Student: Which surface does this nanobody cover on its target, an ABM domain-containing protein from Dermatophilaceae?

The target is MTSFYAEFTAAAGREDDCARLVADYTQATRAEEGCVVFEPYVERDRPRRYFIYEVYEDDQAFADHVASPHGVQFNEQLGDVIEEDASRLKFLDRPPLND

The starting binder is QVQLVESGGGLVQPGGSLRLSCAASGITAYIFYSGWYRQAPGKQRELVARSVLGKTPDYADSVKGRFTISRDNDKSTVYLQMNSLKPEDTAVYYCNILSLDTEDYSLFSSWGQGTQVTVSS

Structure prediction before any mutation:
């Protein structure tokens, strides 16, 4: 399992554009065979601030996701509508949970 | 931040060869996707060659067998070898790289400024 969250901030005046990009990307990503989880959120007190929780079956599934036509398009268009230069990924490991 | 520099374009006779380079600077990066696109005056940008991590490269039908995409990891450089060039290959060629910066995990889509290729008799 390859797990991470992505974060970025919609630019002022571009909130609707960013939301549309994320919505289309969500639909396409969830259709990928190797996508286990794709869940976008915005912060309640900072609704331009995105967090997207993502899980892929393995590292190849993650690579295929990033390089997919919808992945290439999203990352190309995202830079035009966010404050940052790019989305930032935070990779995650599962802690011991005694389950 | 990823900065891309294309080079290797120029004027060449039909049947000739050119090798385009796209060098990434300031990057210690894991590259998922690299692509070469071209745009002739008055036309839309089109994909010419694409390299996807873990996959065999793809080519536009118009360049199959003539163009080869490759990579030199030590130089953080992507290449397009163009053989048997034709007048219809005349265009500005752009590289595009989608990469993950290994220091801060920023996922960049980066474009070069373009390099002119002119094939004329």
């Amino acid at each position: 399992m390859t797990s991470f969250y992505a974060e970025f901030t919609a630019a002022a005046g571009r909130e609707d554009d960013c939301a549309r990009l994320v919505a289309d990307y969500t639909q396409a990503t969830r259709a990928e065979e190797g996508c286990v989880v794709f869940e976008p959120y915005v912060e309640r007190d900072r609704p331009r601030r995105y967090f997207i929780y993502e899980v892929y079956e393995d590292d190849q599934a993650f690579a295929d996701h990033v390089a997919s036509p919808h992945g290439v398009q999203f990352n190309e268009q995202l830079g035009d509508v966010i404050e940052e230069d790019a989305s930032r990924l935070k990779f995650l490991d599962r802690p011991p949970l005694n389950d | 931040q990823v900065q891309l520099v294309e080079s290797g374009g120029g004027l060449v006779q039909p049947g000739g060869s050119l090798r385009l380079s796209c060098a990434a600077s300031g990057i210690t990066a894991y590259i998922f996707y690299s692509g070469w696109y071209r745009q002739a005056p008055g036309k839309q940008r089109e994909l010419v060659a694409r390299s996807v991590l873990g996959k065999t490269p793809d080519y536009a039908d118009s360049v199959k067998g003539r163009f080869t995409i490759s990579r030199d990891n030590d130089k953080s450089t992507v290449y397009l070898q163009m053989n048997s060039l034709k007048p219809e290959d005349t265009a500005v060629y752009y590289c595009n790289i989608l990469s993950l910066d290994t220091e801060d995990y920023s996922l960049f889509s980066s474009w070069g400024q373009g390099t002119q290729v002119t094939v004329s008799s």

Tutor: A helical stretch, a loop and the adjoining strand. Numbering runs sequentially along each chain, with no antibody scheme. All structures and outcomes here come from computation rather than experiment.

Student: In round one, binder F32 in CDR1 rests against the target's helical F62, A63 and V66. Should I expect F32W to boost binding?

Tutor: No, expect a steep decline. No reliable complex emerges, perhaps because tryptophan is too bulky here.

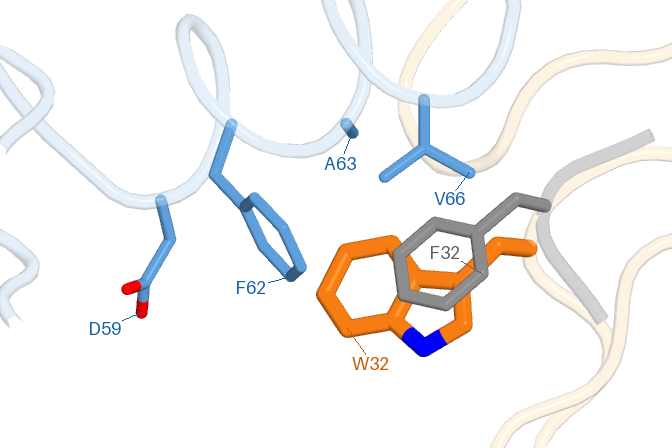
F32W near target F62, A63 and V66, with the old side chain gray, the new one orange and target residues blue. Each close-up shows one of several predicted models, with close polar atoms joined by dashes; the description keeps to bonds found in a majority of the models.

Student: In CDR3, Y105 touches target L89 and F91, and L107 touches V66 and N75. Their backbones hydrogen-bond to those of L89 and S87, respectively. Briefly: Y105F/L107Y and predicted binding?

Tutor: Impairs it severely, leaving no dependable pose. Tyrosine may crowd the leucine's space, though the mutations aren't separated.

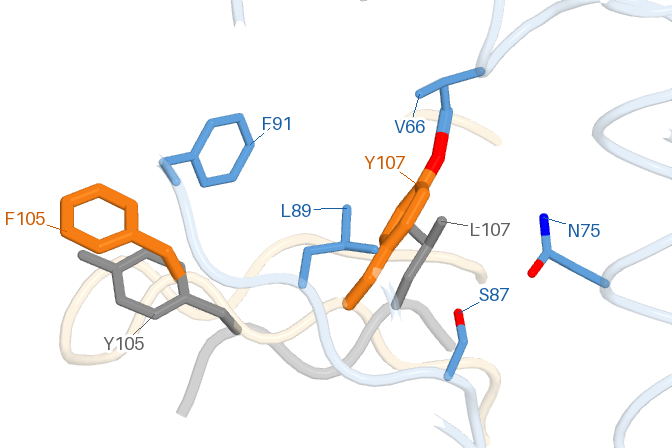
Y105F/L107Y with target V66, N75, S87, L89 and F91.

Student: K55 in CDR2 forms a salt bridge with target D64. I'd welcome your opinion on whether K55H/L107N, again replacing that leucine, pushes predicted affinity up or down.

Tutor: Far down, with no convincing placement. Histidine is mostly uncharged and asparagine is polar, so losing either the charge pair or the greasy contact could be responsible.

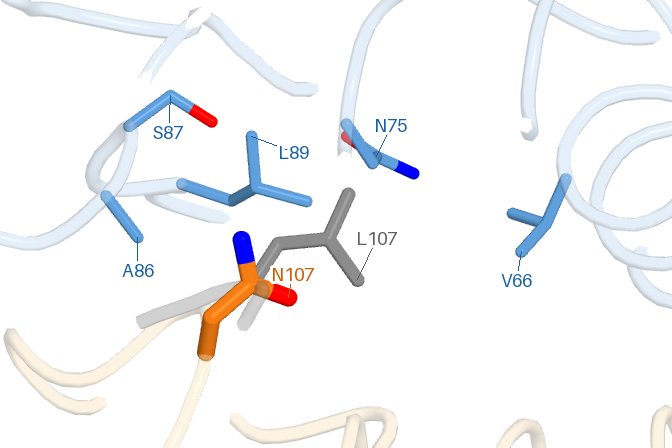
L107N with target V66, N75, S87 and L89.

Student: L98 in CDR3 lies against target V66, V72 and N75. Summarise the predicted binding consequence of L98Q.

Tutor: Enhanced binding, so this becomes the parent, the design we mutate next. Glutamine still touches V72 and hydrogen-bonds to the backbone of V66 and G71. Its amide probably satisfies polar groups that leucine could only cover.

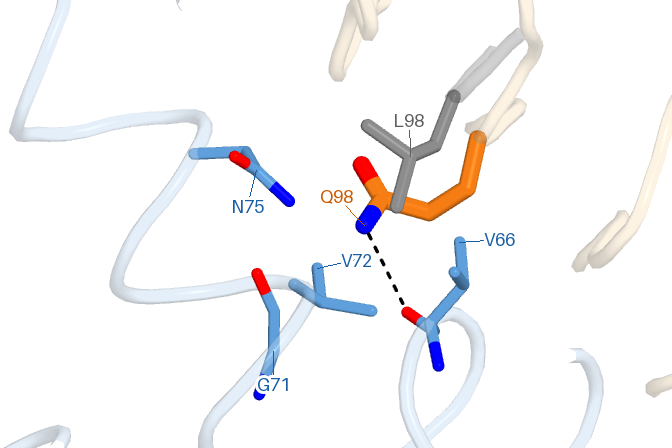
L98Q with target V66, G71, V72 and N75.

Student: L53 in CDR2 touches target A63 and bonds through its backbone to Q60, while Y105 lies on L89 and F91. Is predicted binding diminished in L53M/Y105F?

Tutor: No, it is about level, and the parent stays. Both positions keep their contacts, though Q98 loses its bond to G71. The tyrosine hydroxyl looks dispensable, which casts suspicion on L107Y in round two.

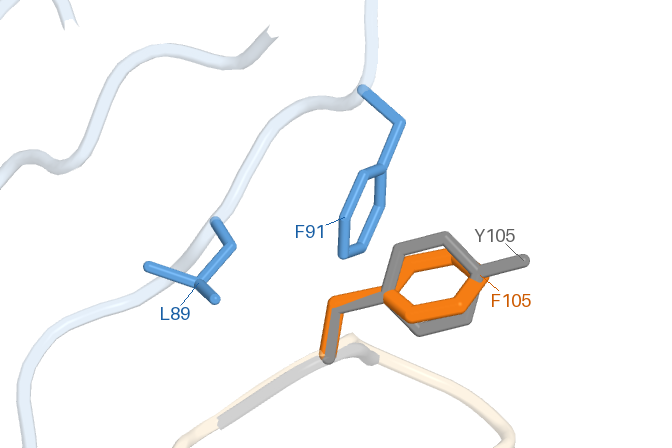
Y105F with target L89 and F91.

Student: G54 in CDR2 only grazes target Q60, and Q98 has those bonds to V66 and G71. Should I expect G54A/Q98K to boost binding?

Tutor: No, expect a sharp decline, with no trustworthy pose. Lysine might bury a charge, or alanine might strain a turn that needs glycine.

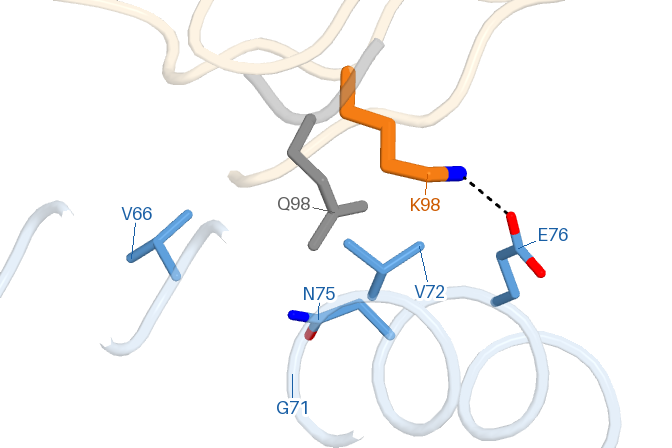
Q98K with target V66, G71, V72, N75 and E76.

Student: K55 pairs with target D64, and S106 in CDR3 just brushes A86, S87 and R88. Briefly: K55R/S106Y and predicted binding?

Tutor: Improves it, and both carry forward. Arginine keeps the salt bridge and also reaches Q60, while tyrosine lies against A86 and R88. Together they probably cover enough extra surface to offset losing Q98's bonds to the target backbone and Y105's contact with L89.

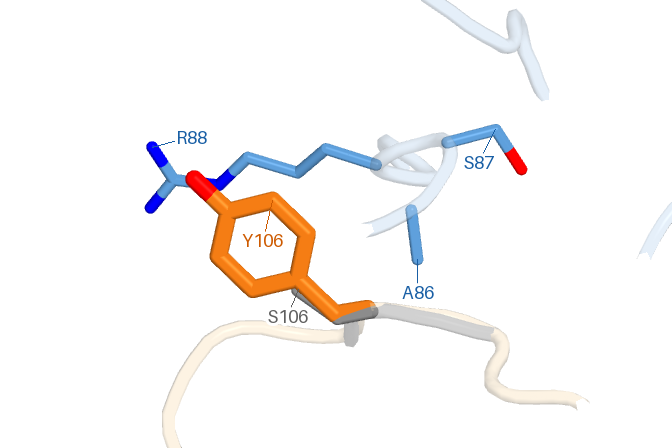
S106Y with target A86, S87 and R88.

Student: G54 still skims target Q60. In your opinion, does G54L push predicted affinity up or down?

Tutor: Down, by a lot. Leucine hardly touches Q60 either. Elsewhere, binder R45 gains a salt bridge to E76, but S109 and W111 lose interactions with it, and L107 leaves N75. Glycine may permit a loop shape that other residues disturb.

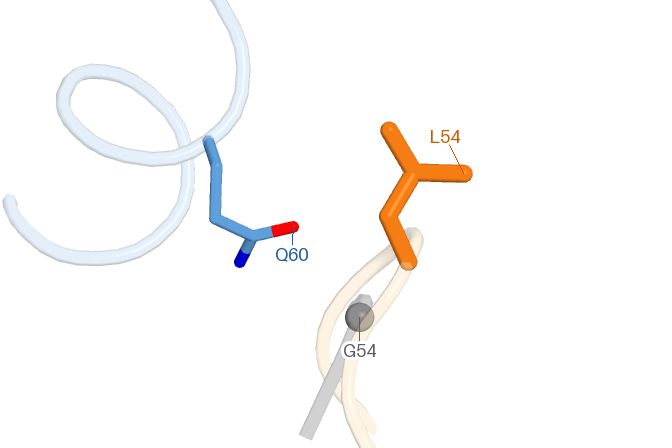
G54L with target Q60.

Student: L53's backbone bonds to target Q60, and F108 in CDR3 touches A86. Summarise the predicted effect of L53K/F108Y on binding.

Tutor: Essentially unaltered, so neither is kept. Both contacts survive, plausibly because one uses backbone and the other a retained ring. Y106 gains contact with S87, while a few others lapse, including binder D104's salt bridge.

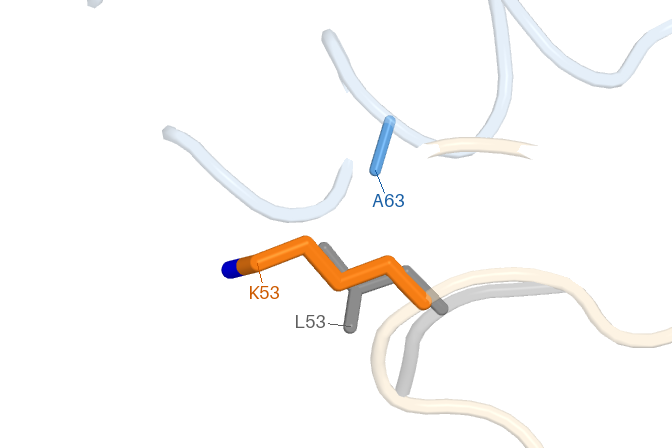
L53K with target A63.

Student: D104, in CDR3, makes that salt bridge and a backbone hydrogen bond with target R88. Is predicted binding diminished in D104N?

Tutor: No, it is roughly undiminished, and we keep the parent. Only the hydrogen bond remains, suggesting that this charge pair adds little.

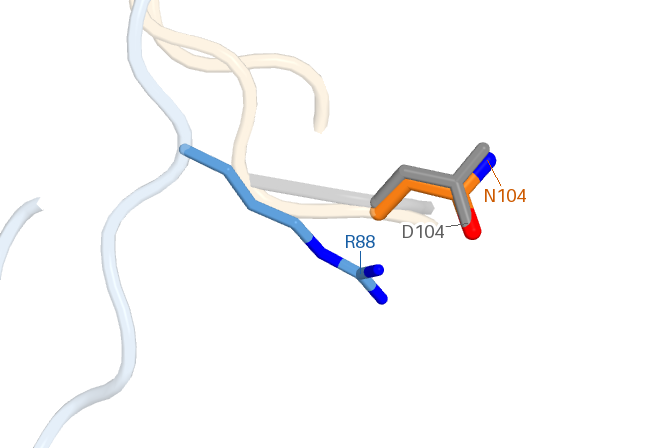
D104N with target R88.

Student: L53 bonds to target Q60, while Y105 bonds to L89 and touches F91. Should I expect L53F/Y105R to boost binding?

Tutor: No, expect a decline. The backbone bonds persist and phenylalanine reaches A63, but arginine loses F91, and S109 and W111 lose interactions with E76. A charge may suit the oily strand surface poorly, though L53F could share the blame.

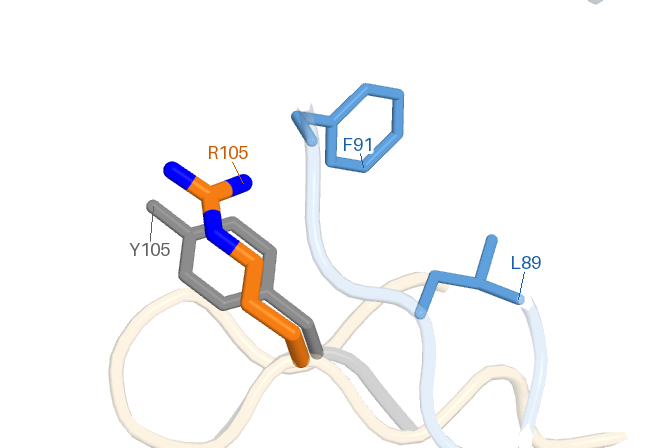
Y105R with target L89 and F91.

Student: S109 in CDR3 sits against the target's helical N75 and E76. Briefly: S109T and predicted binding?

Tutor: Impairs it. Threonine keeps both contacts and Q98 gains some with V66, but W111 stops packing against E76. The extra methyl may nudge its neighbours.

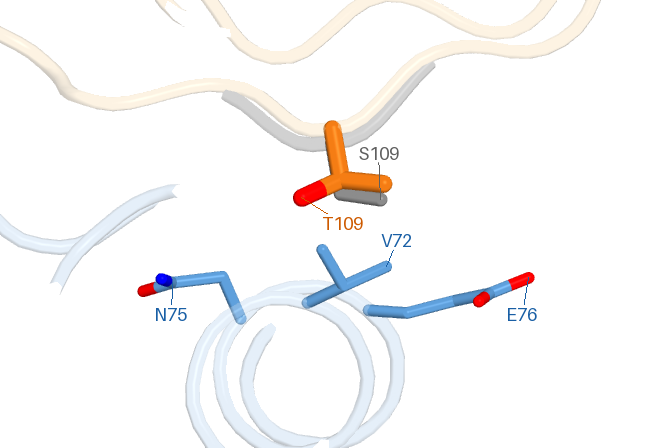
S109T with target V72, N75 and E76.

Student: R55 touches target Q60 and pairs with D64. Would you expect R55Y to push affinity up or down?

Tutor: Well down. Tyrosine touches both and hydrogen-bonds to D64, but the salt bridge goes, as does D104's to R88. Since that second bridge seemed expendable, the positive charge facing D64 is probably what matters.

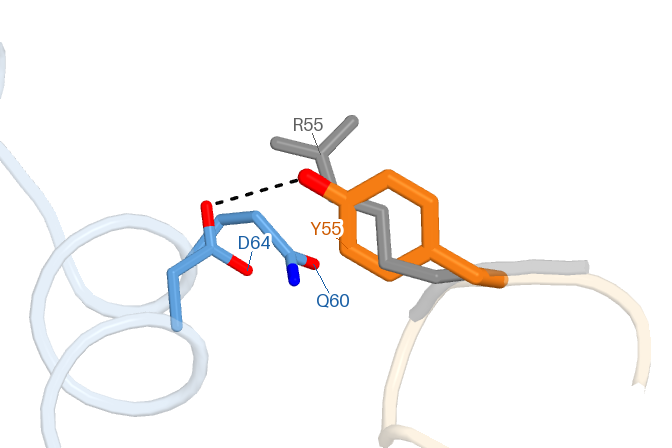
R55Y with target Q60 and D64.

Student: F32 contacts target F62, A63 and V66, and Y105 holds L89 and F91. Summarise the predicted binding consequence of F32L/Y105W.

Tutor: Enhanced binding, giving a new parent. Leucine keeps F62 and V66, and tryptophan keeps tyrosine's contacts. Binder V52 reaches A63, R45 pairs with E76 and Q98 bonds to V66 again, although Q98 leaves V72 and L107 leaves V66 and N75. A smaller residue 32 may seat better on the helix, but neither mutation is isolated.

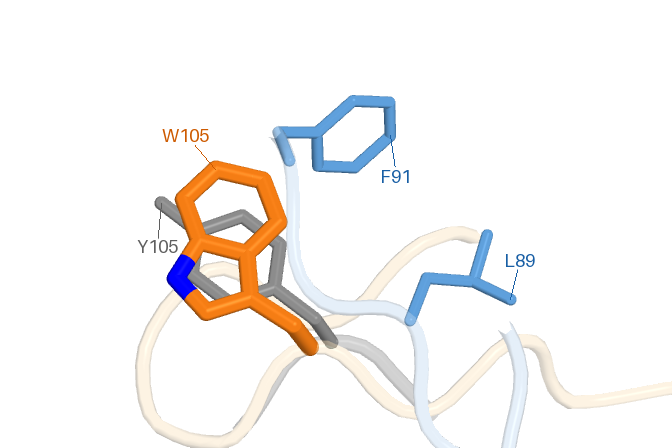
Y105W with target L89 and F91.

Student: Y33 in CDR1 covers target A67 and V72, and R50 in CDR2 hydrogen-bonds to A67's backbone. Is predicted binding diminished in Y33L/R50M?

Tutor: Yes, greatly. Leucine touches V66 and A67 but misses V72, methionine merely touches A67, and Q98's bond to V66 disappears. Greasy contact apparently cannot replace the ring's reach, the hydrogen bonds, or both.

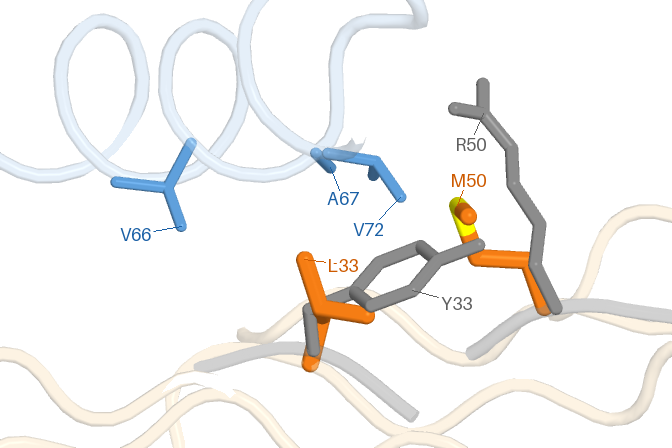
Y33L/R50M with target V66, A67 and V72.

Student: Y30 in CDR1 has no lasting contact with the target. Should I expect Y30I to boost binding?

Tutor: No, expect little change, and the parent stands. Isoleucine doesn't engage the target either, which likely explains it.

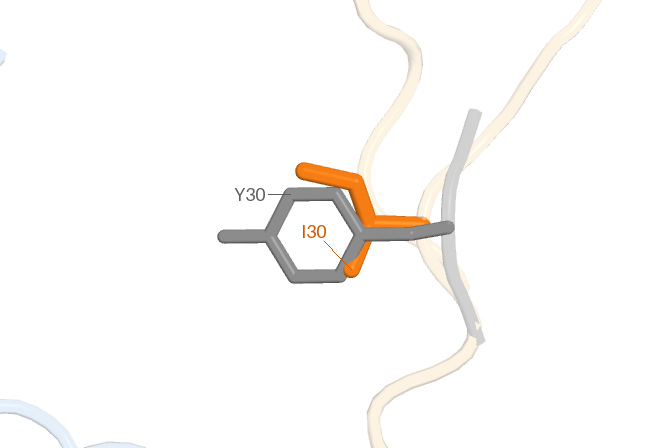
Y30I, with no target residue near enough to draw.

Student: V52 in CDR2 touches target A63 and A67, and L53 bonds to Q60. Briefly: V52I/L53K and predicted binding?

Tutor: No real effect, so neither carries forward. The contacts are the same, suggesting isoleucine's extra carbon fits but finds nothing new.

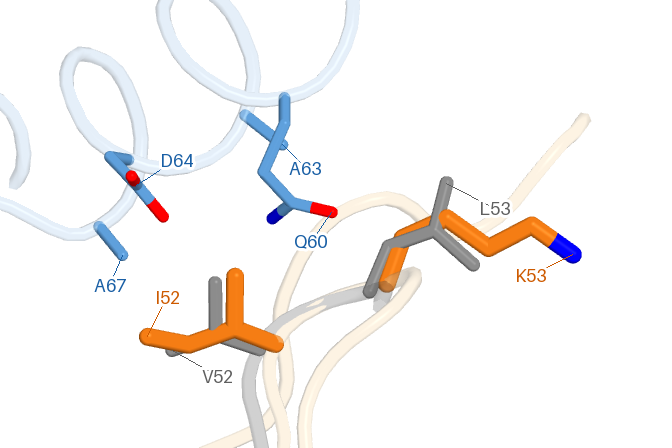
V52I/L53K with target Q60, A63, D64 and A67.

Student: L53 has that bond to Q60, while W105 bonds to target L89 and rests on F91. Does L53K/W105G push predicted affinity up or down?

Tutor: Neither direction, it seems, and the parent remains. Glycine loses F91 and binder L100 loses L89, yet both backbone bonds hold. Position 105 therefore seems to work mainly through its backbone.

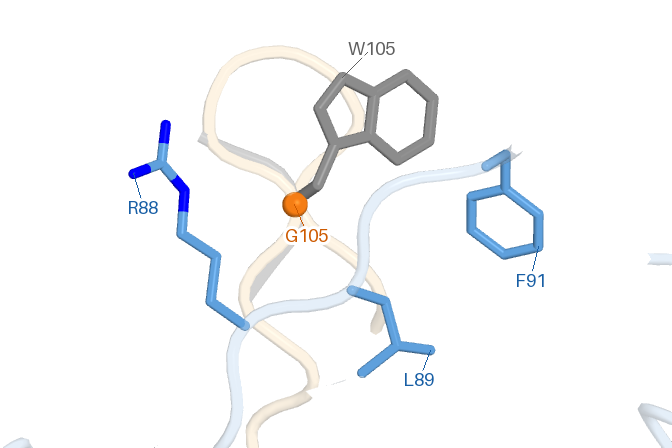
W105G with target R88, L89 and F91.

Student: Alongside W105 on L89 and F91, L107 now touches target L89 and bonds to S87's backbone. Summarise the predicted binding consequence of W105R/L107N.

Tutor: Greatly reduced binding, with no credible pose, so both are dropped. Putting charged and polar groups beside hydrophobic L89 may undermine the backbone pairing.

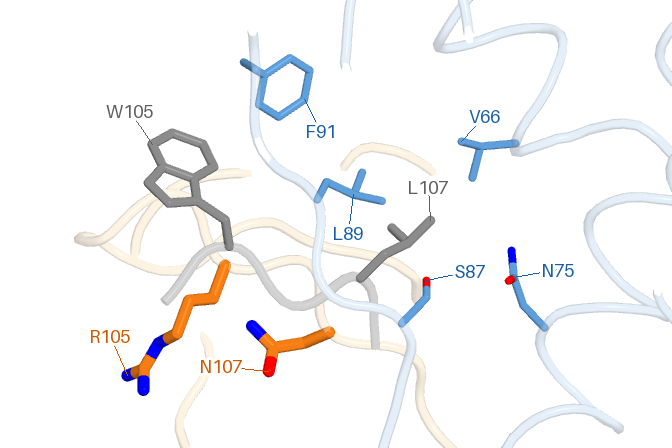
W105R/L107N overlaid on the parent's pose, with target V66, N75, S87, L89 and F91.

Student: Which design comes out best overall?

Tutor: The one carrying F32L/K55R/L98Q/Y105W/S106Y. It is predicted to bind far better than the start, with a confidently modelled interface.

Its sequence is QVQLVESGGGLVQPGGSLRLSCAASGITAYILYSGWYRQAPGKQRELVARSVLGRTPDYADSVKGRFTISRDNDKSTVYLQMNSLKPEDTAVYYCNIQSLDTEDWYLFSSWGQGTQVTVSS

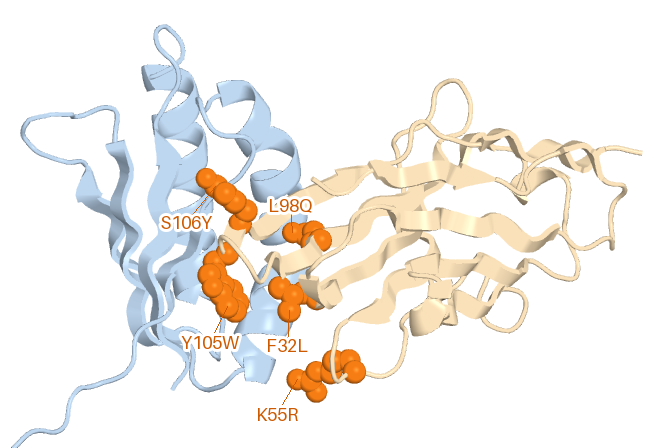
The final complex, with the target pale blue, the binder pale orange and side chains differing from the start as orange spheres.

Student: What does this target want from a binder?

Tutor: Along the helices, the predictions favor a moderately sized hydrophobe at binder 32 against target F62 and V66, a positive charge at 55 facing D64, and glutamine at 98 hydrogen-bonding to V66 and N75. They also favor keeping binder Y33, R50, G54 and S109.

Along the loop and strand, they favor backbone pairing from binder 105 and 107 to target L89 and S87, with leucine at 107 and tyrosine at 106 over A86 and R88. Every variant replacing L107 fares badly, though each carries another mutation. Binder positions 30, 53 and 104 look tolerant.

They disfavor added bulk at 32, 54 or 109, losing the charge at 55, and possibly arginine at 105.